# Designing a helical minibinder for an RlpA-like barrel

The target is an RlpA-like double-psi beta-barrel domain-containing protein from the fungal family Strophariaceae.

Target sequence: MRFFQPASFFMALFASAMAATTGVLQRATWYYAGLGACGRWNTNNDHVVALPPLEYAGGTRCGRKVRLHYQGKSVDATVADLCPTCAWNGLDLSIATFQTLANLDDGLIQMNWEYI

The binder has 64 residues and faces the site with two helices.

Starting sequence: SREFKLRQSVATYKFMIQTYKDLLEDEEAEDTEEERERYREMLKGYEEQLEERKEMLEEFLAAQ

This is the structural model for those sequences.
């Protein structure tokens, strides 16, 4: 009873926290676009994002579309780059993408996103 | 801040330059000559971007 139940409850609570990640706010910053890790040239007016290293997964997500949500606003963008300095819960947005959601002076926002 | 973003951009292109140098220096890779040529093009592109971002940073700092 004591040994197995405590471990089971802890594992269930941890699994529940991980299962709620689709609602967990993510960090979004902005960056100057240019030659991206996906191998294409982008401008600051393109709607593109740079992924953190683990999500970038060696370029396997290049060309994927994403939808970003912030304070009732949304914008679609394309994965085009790697953000080597982003944390696992961070996403770096092109200037145009970030400006659709917030002011550049905000610098960092808490938002949600999904692949579409 | 703009200074921070420019410094981040410089750091990113330094990382990408090293990544492509490592790819080209990997003697055990089975890269084709076409792939190696592509790596050289990417490396040159990142070197040019690094210099552009360094210039932008220098101009920003001089205007402060």
């Amino acid at each position: 009873m004591r040994f197995f139940q405590p471990a089971s409850f802890f594992m269930a609570l941890f699994a529940s926290a991980m299962a709620a990640t689709t609602g967990v706010l993510q960090r979004a910053t902005w960056y100057y676009a240019g030659l991206g890790a996906c191998g294409r040239w982008n401008t600051n007016n393109d709607h593109v994002v740079a992924l953190p290293p683990l999500e970038y997964a060696g370029g396997t997500r290049c060309g994927r579309k994403v939808r970003l949500h912030y304070q009732g606003k949304s914008v679609d963008a394309t994965v085009a780059d790697l953000c080597p300095t982003c944390a696992w819960n961070g996403l770096d947005l092109s200037i145009a993408t970030f400006q659709t959601l917030a002011n550049l002076d905000d610098g960092l926002i808490q938002m949600n996103w999904e692949y579409i | 801040s703009r200074e921070f973003k420019l410094r981040q951009s410089v750091a990113t292109y330094k990382f990408m330059i090293q990544t492509y140098k490592d790819l080209l220096e990997d003697e055990e890779a089975e890269d084709t000559e076409e792939e190696r040529e592509r790596y050289r093009e990417m490396l040159k592109g990142y070197e040019e971007q690094l210099e552009e971002r360094k210039e932008m940073l220098e101009e920003f700092l001089a205007a402060q």

The target's site combines strand residues, including W30, D81, L82 and D92, with loops carrying Y32 through W41 and the P84–T85 pair. All structures and effects on binding here are computed estimates, not measurements. At each step, a script makes substitutions in the current lead, initially the starting binder.

## Step 1: Y13F and Q49R

Q: If Y13F and Q49R were adopted, would they be worth keeping?

A: No, predicted binding declines sharply. In the lead, Y13 on helix 1 grazes the target's Y32–L35 stretch, and Q49 on helix 2 rests on the target's W41. The variant has no reliable pose, so either the missing hydroxyl or the added charge could be responsible.

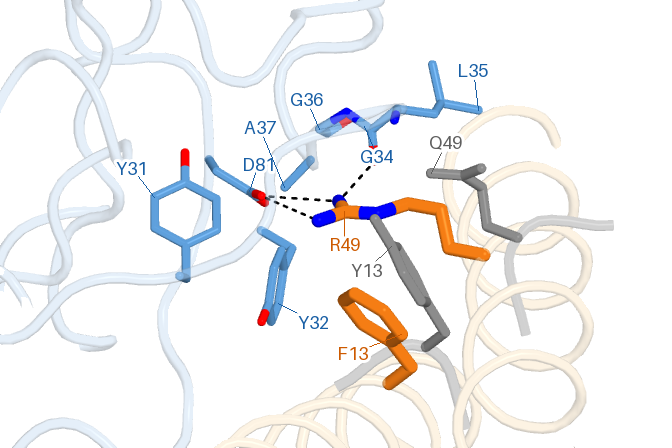
Y13F and Q49R near the target's Y32, G34 and L35, with old side chains gray, new ones orange and target residues blue. Only one of the repeated predictions is pictured each time, with dashes for its possible hydrogen bonds; some don't hold up in repeat predictions, and the text doesn't count them.

## Step 2: K5Q and M42L

Q: If K5Q and M42L were made, would binding suffer?

A: Yes, it is predicted to suffer badly. K5 on helix 1 lies against the target's W30 and Y32 and hydrogen bonds to the W30 backbone, while M42 on helix 2 covers the target's L35 and G39. Both replacements have less reach, which may matter, but the variant cannot be placed with confidence.

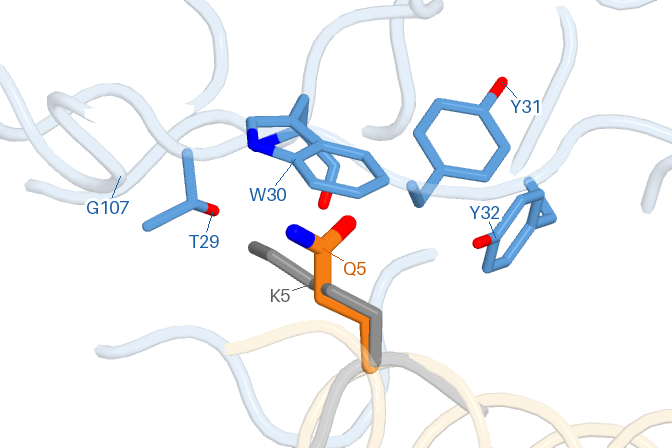
K5Q, laid onto the earlier design's pose, beside the target's W30 and Y32.

## Step 3: K5Q and R38Y

Q: Relative to the current lead, is the K5Q and R38Y variant a tighter or a looser binder?

A: Far looser, as modelled, and again without a dependable pose. R38 on helix 2 had hydrogen bonded to the target's G39 backbone. Suspicion falls on K5Q, which this step shares with the previous one, though it is never tested alone.

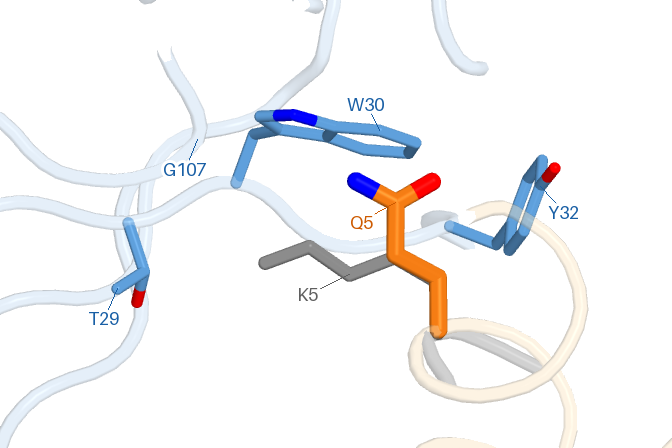
K5Q, overlaid on the earlier design's pose, near the target's T29, W30 and Y32.

## Step 4: K5L and Y46W

Q: Would K5L with Y46W leave the target bound more firmly?

A: No, much less firmly in the prediction. The binder's Y46, on helix 2, leans on the target's L35 and hydrogen bonds to the backbone of G36 and A37. Tryptophan lacks its hydroxyl, and leucine cannot make the side-chain hydrogen bond of K5. Either loss could matter, but no trustworthy pose emerges to show which.

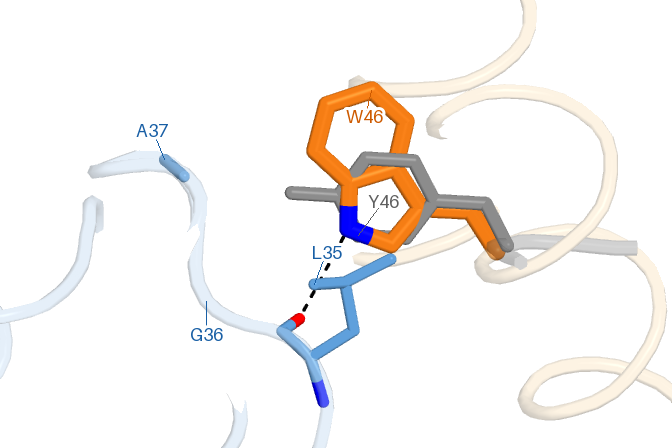
Y46W beside the target's L35, G36 and A37.

## Step 5: R2K and T12G

Q: Does the R2K and T12G variant retain less affinity than the current lead?

A: No, its computed affinity is about the same. On helix 1, K2 only brushes the target's Y32, to which R2 hydrogen bonded, and G12 gives up threonine's contact with the target's P84. The binder's Y13 gains a hydrogen bond to the target's L35 backbone, while Y46 loses its bond to A37. The lost contacts seem dispensable or compensated, and the lead is unchanged.

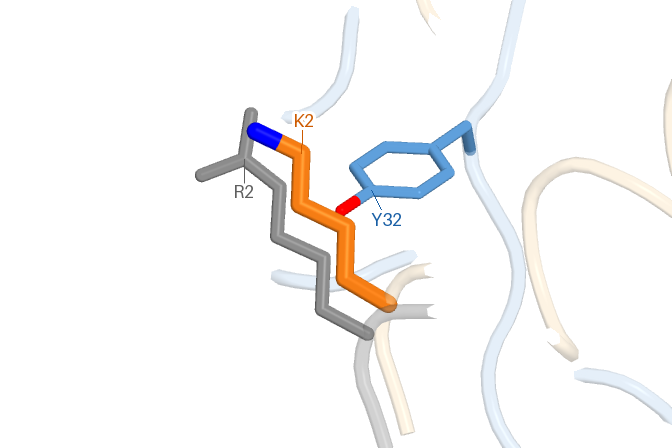
R2K next to the target's Y32.

## Step 6: T12M and R38H

Q: What are T12M and R38H likely to do to binding?

A: Likely diminish it. M12 still rests on the target's P84, but the shorter H38 loses arginine's hydrogen bond to the target's G39. The binder also gains contacts, from Y13 to the target's L35 backbone and from F15 to its L82, so the contacts alone do not explain the decline.

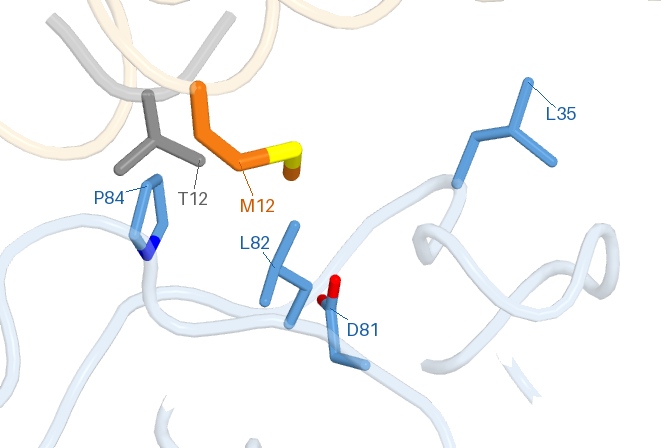
T12M near the target's L82 and P84.

## Step 7: K5L and Q8L

Q: Would K5L and Q8L be worth adopting?

A: No, modelled binding falls steeply, and no convincing pose remains. Q8 on helix 1 had hydrogen bonded to the target's T85, and K5 to its W30 backbone. Leucine can replace neither bond, which suggests that this end of the helix needs some polar character.

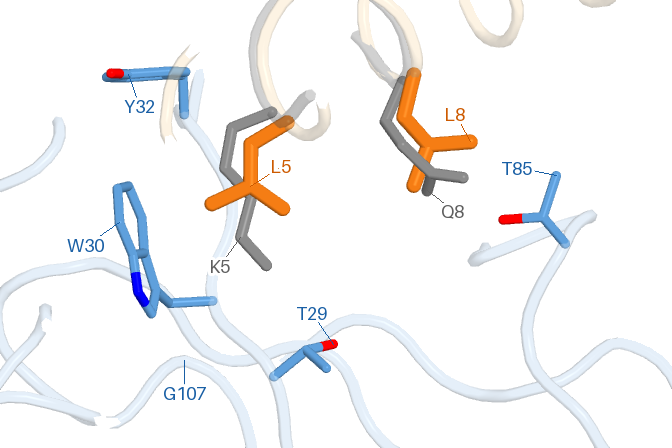
K5L and Q8L near the target's W30, Y32 and T85.

## Step 8: Q8K and E51A

Q: If Q8K and E51A were made, would binding suffer?

A: No, it is predicted to improve. K8 trades glutamine's bond to the target's T85 for a hydrogen bond to the W30 backbone and a salt bridge with D92. Lysine's long, positively charged side chain suits both partners. The binder's Y46 also gains a bond to the target's L35 backbone.

Position 51, on helix 2, makes no lasting target contact before or after. Q8K is thus the likelier contributor, though not isolated. Both substitutions enter the current lead.

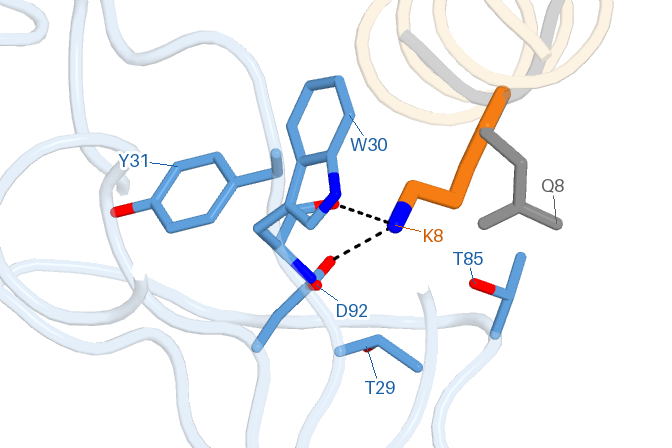
Q8K among the target's W30, T85 and D92.

## Step 9: M16F and R53K

Q: Is the M16F and R53K variant a tighter or a looser binder than the current lead?

A: Tighter, by prediction. M16 on helix 1 touched the target's A37, and F16 reaches L82 as well, plausibly because a flat ring covers this nonpolar patch better. On helix 2, K53 loses arginine's hydrogen bond to the target's A33 backbone and only skims Y32 and A33.

The binder's Y13 gains a bond to the target's L35 backbone, while Y46 loses those to L35 and A37. Both substitutions are carried forward.

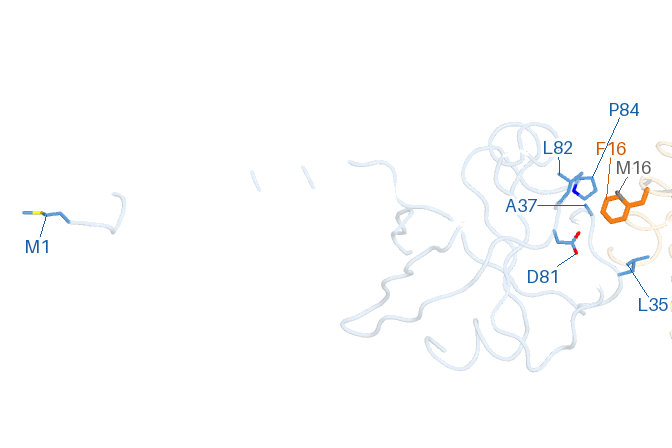
M16F beside the target's A37, L82 and P84.

## Step 10: K5H and K53F

Q: Do K5H and K53F leave the target bound more firmly than the current lead does?

A: Yes, the computed binding is firmer. H5 keeps lysine's hydrogen bond to the target's W30 backbone and its packing against W30 and Y32, as suits a ring that is both aromatic and polar. F53 settles against the target's Y32, which K53 hardly reached.

Added aromatic packing may explain the gain, despite a lost bond from the binder's Q49 to the target's L35 backbone. The pair joins the current lead.

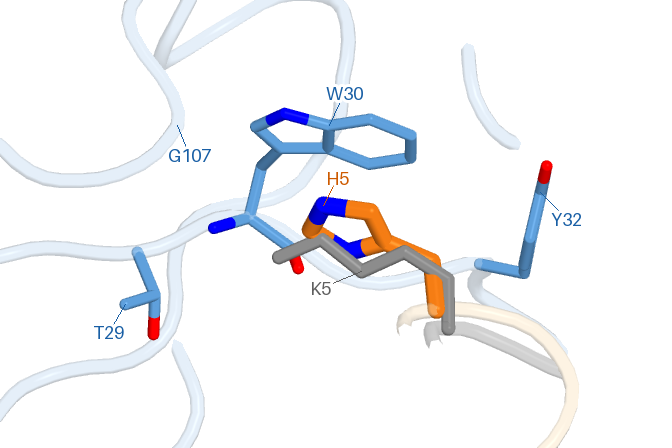
K5H against the target's W30 and Y32.

## Step 11: R2T and F16W

Q: Does the R2T and F16W variant retain less affinity?

A: Yes, it is expected to retain far less. T2 loses the hydrogen bond to the target's Y32. In the current lead, F16 touches the target's A37, L82 and P84, whereas W16 misses P84. Since losing the R2 bond was tolerated in step 5, an ill-fitting tryptophan is the stronger suspect.

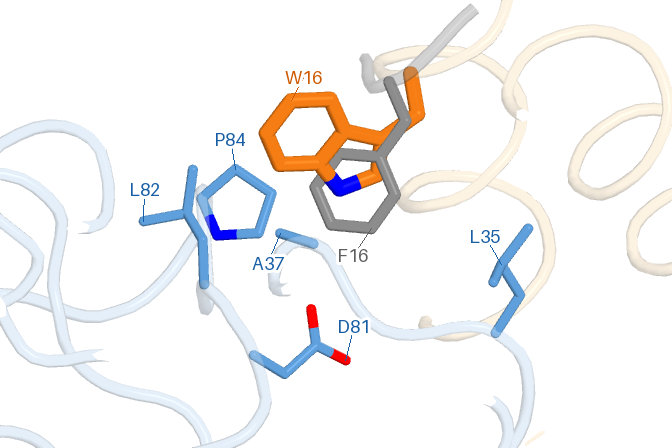
F16W near the target's A37, L82 and P84.

## Step 12: R2K and R38E

Q: What are R2K and R38E likely to do to binding?

A: Likely very little, so the lead stays. K2 again only grazes the target's Y32, and E38 has no stable contact in place of arginine's bond to the target's G39. Even a charge reversal is tolerated here, which makes that lost bond a doubtful explanation for step 6.

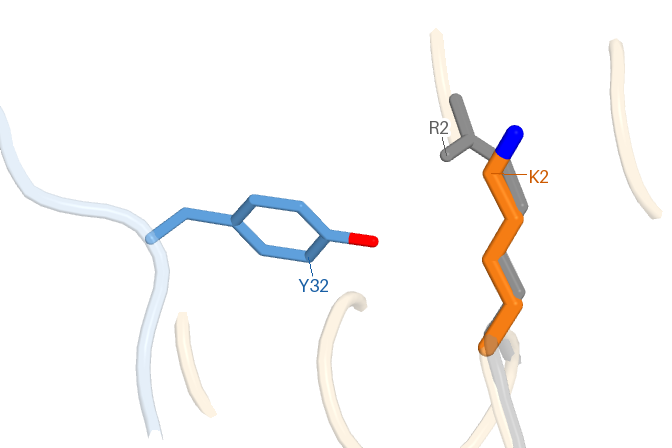
R2K beside the target's Y32.

## Step 13: L6Y and Q49I

Q: If L6Y and Q49I were adopted, would they be worth keeping?

A: No, predicted binding declines. Y6 on helix 1 lies against the target's Y32, as leucine did, and I49 touches the target's L35 in addition to W41. The binder's R2 loses its bond to Y32, but that loss has been tolerated elsewhere. The contacts leave this result unexplained.

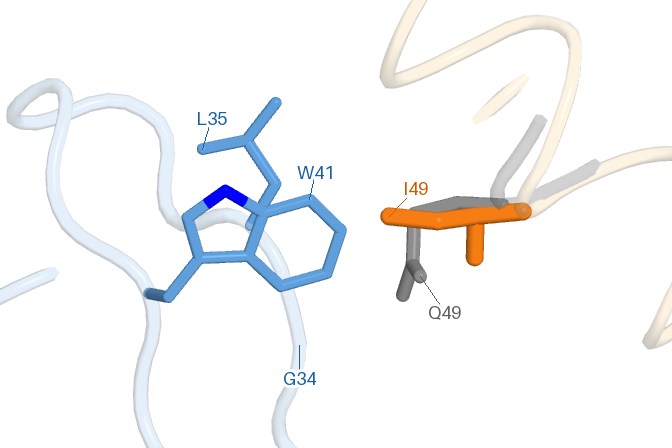
Q49I near the target's L35 and W41.

## Step 14: R2I and H5E

Q: Would binding suffer under R2I and H5E?

A: No, it is predicted to hold roughly steady, and the lead is kept. I2 gives up the hydrogen bond to the target's Y32. E5 loses the bond to the target's W30 backbone but still packs against W30 and Y32. That bond therefore appears optional in this lead, perhaps because the binder's K8 also holds the W30 backbone.

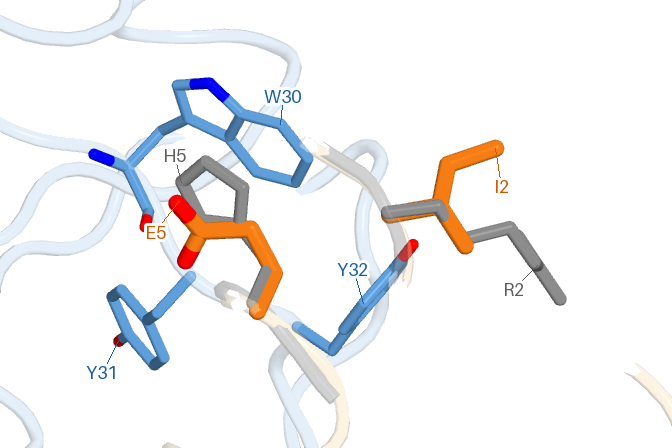
H5E and R2I near the target's W30 and Y32.

## Step 15: H5Y and L6G

Q: Relative to the current lead, is the H5Y and L6G variant tighter or looser?

A: Much looser, as computed. Y5 still touches the target's W30, but leaves Y32 and the W30 backbone to pack against G107 and bond to its backbone. G6 loses leucine's contact with Y32 and may also weaken the helix.

The binder's R2 and Y13 lose their hydrogen bonds too. Uncovering the target's Y32 may be the main cost, even though the binder's M56 now touches it and Y46 regains its bond to the target's A37.

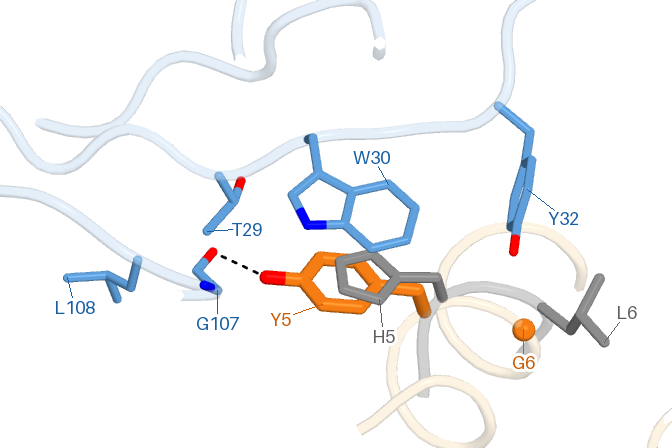
H5Y and L6G near the target's W30, Y32 and G107.

## Step 16: Y46H and Q49I

Q: Would Y46H with Q49I hold the target more firmly?

A: No, far less firmly in the model. H46 still touches the target's L35, but bonds to the L35 backbone where tyrosine bonded to G36. I49 again contacts the target's L35 and W41. Histidine may be too short for tyrosine's role, although Q49I, also present in the weaker variant of step 13, could share the blame.

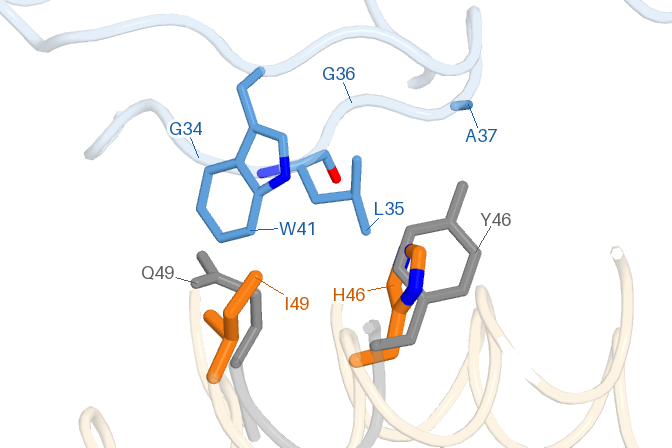
Y46H and Q49I near the target's L35, G36 and W41.

## Step 17: Y13W and F16P

Q: Does the Y13W and F16P variant retain less affinity than the current lead?

A: Yes, far less is predicted, and its pose is uncertain. Y13W removes the hydroxyl from a residue that bonded to the target's L35 backbone. F16P removes the ring covering the target's A37, L82 and P84, and proline tends to kink a helix. Either could be damaging.

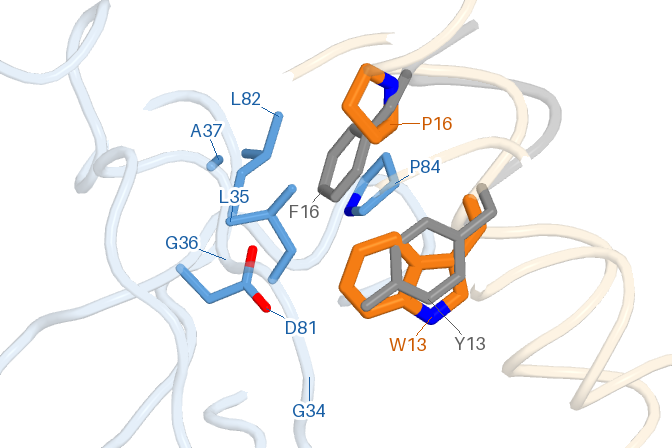
Y13W and F16P near the target's L35, A37, L82 and P84.

## Step 18: H5V and Y46R

Q: What are H5V and Y46R likely to do to binding?

A: Likely diminish it greatly. V5 keeps the packing against the target's W30 and Y32 but loses the backbone bond. R46 bonds to the target's L35 backbone, touches G36 and forms a salt bridge with D81, yet loses tyrosine's packing on L35 and its bond to G36.

The binder's F16 also slips off the target's A37, while M56 gains contact with Y32. Step 14 tolerated losing the bond at position 5, so the missing tyrosine may matter more, and a new salt bridge does not rescue the variant.

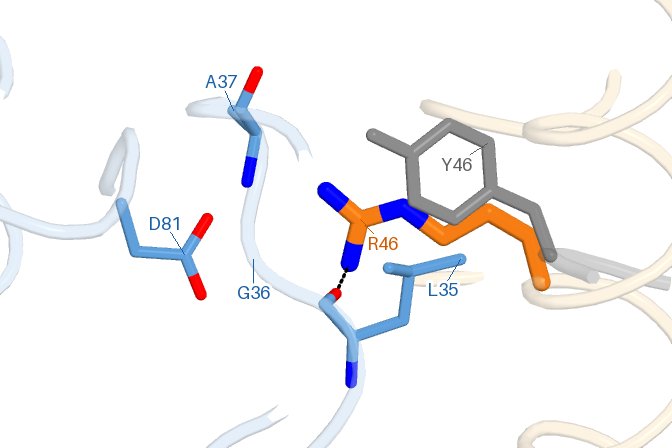
Y46R among the target's L35, G36 and D81.

## Step 19: F15S and F16W

Q: Would F15S and F16W be worth adopting?

A: No, predicted binding drops sharply. On helix 1, the small, polar S15 loses phenylalanine's contact with the target's P84, and W16 again keeps A37 and L82 but misses P84. The binder's Q49 also leaves the target's W41 and bonds to the L35 backbone. Together with step 11, this suggests that covering P84 with aromatic rings matters.

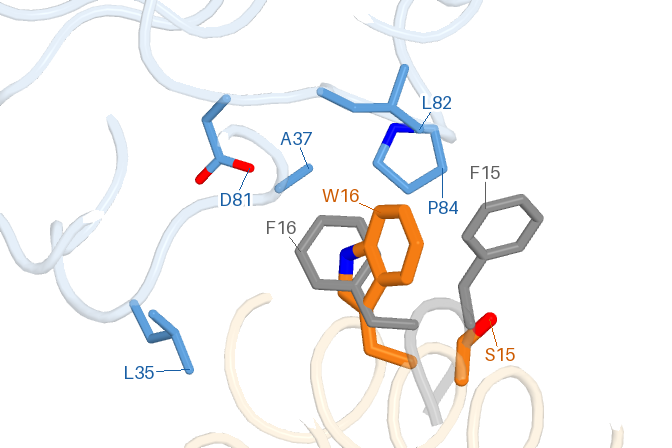
F15S and F16W near the target's A37, L82 and P84.

## The resulting design

The best design is the lead from step 10, carrying K5H, Q8K, M16F, E51A and R53F (by way of lysine). It is predicted to bind far better than the starting design, with a confidently modelled interface.

Final sequence: SREFHLRKSVATYKFFIQTYKDLLEDEEAEDTEEERERYREMLKGYEEQLAEFKEMLEEFLAAQ

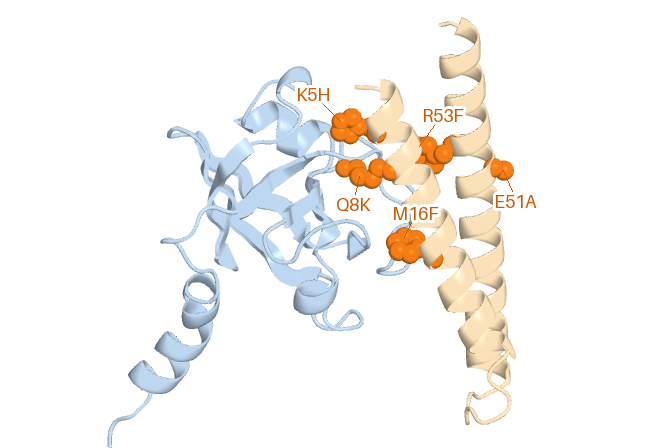
The final complex, with the target pale blue, the binder pale orange and side chains that differ from the start as orange spheres.

## What this target wants

Because substitutions came in pairs, these preferences are inferences. Around the target's W30 and Y32, the predictions favor close packing from the binder's H5, L6 and F53, with K8 reaching the target's W30 backbone and D92. Glutamate is tolerated at binder position 5, whereas variants with glutamine, leucine, valine or tyrosine there all fare poorly.

Over the target's A37, L82 and P84, they favor phenylalanine at binder position 16, with F15 alongside on P84. Along the target's L35–G36 loop, they favor tyrosines at binder positions 13 and 46, whose hydroxyls can bond to the backbone. No variant replacing M42 or Q49, which cover the target's L35, G39 and W41, does as well as its lead.

Binder positions 2, 12 and 38 look more forgiving, though not every variant there holds up. The predictions argue against tryptophan or proline at position 16, against replacing either tyrosine, and against stripping side chains from the target's Y32 or the aromatic cover from its P84.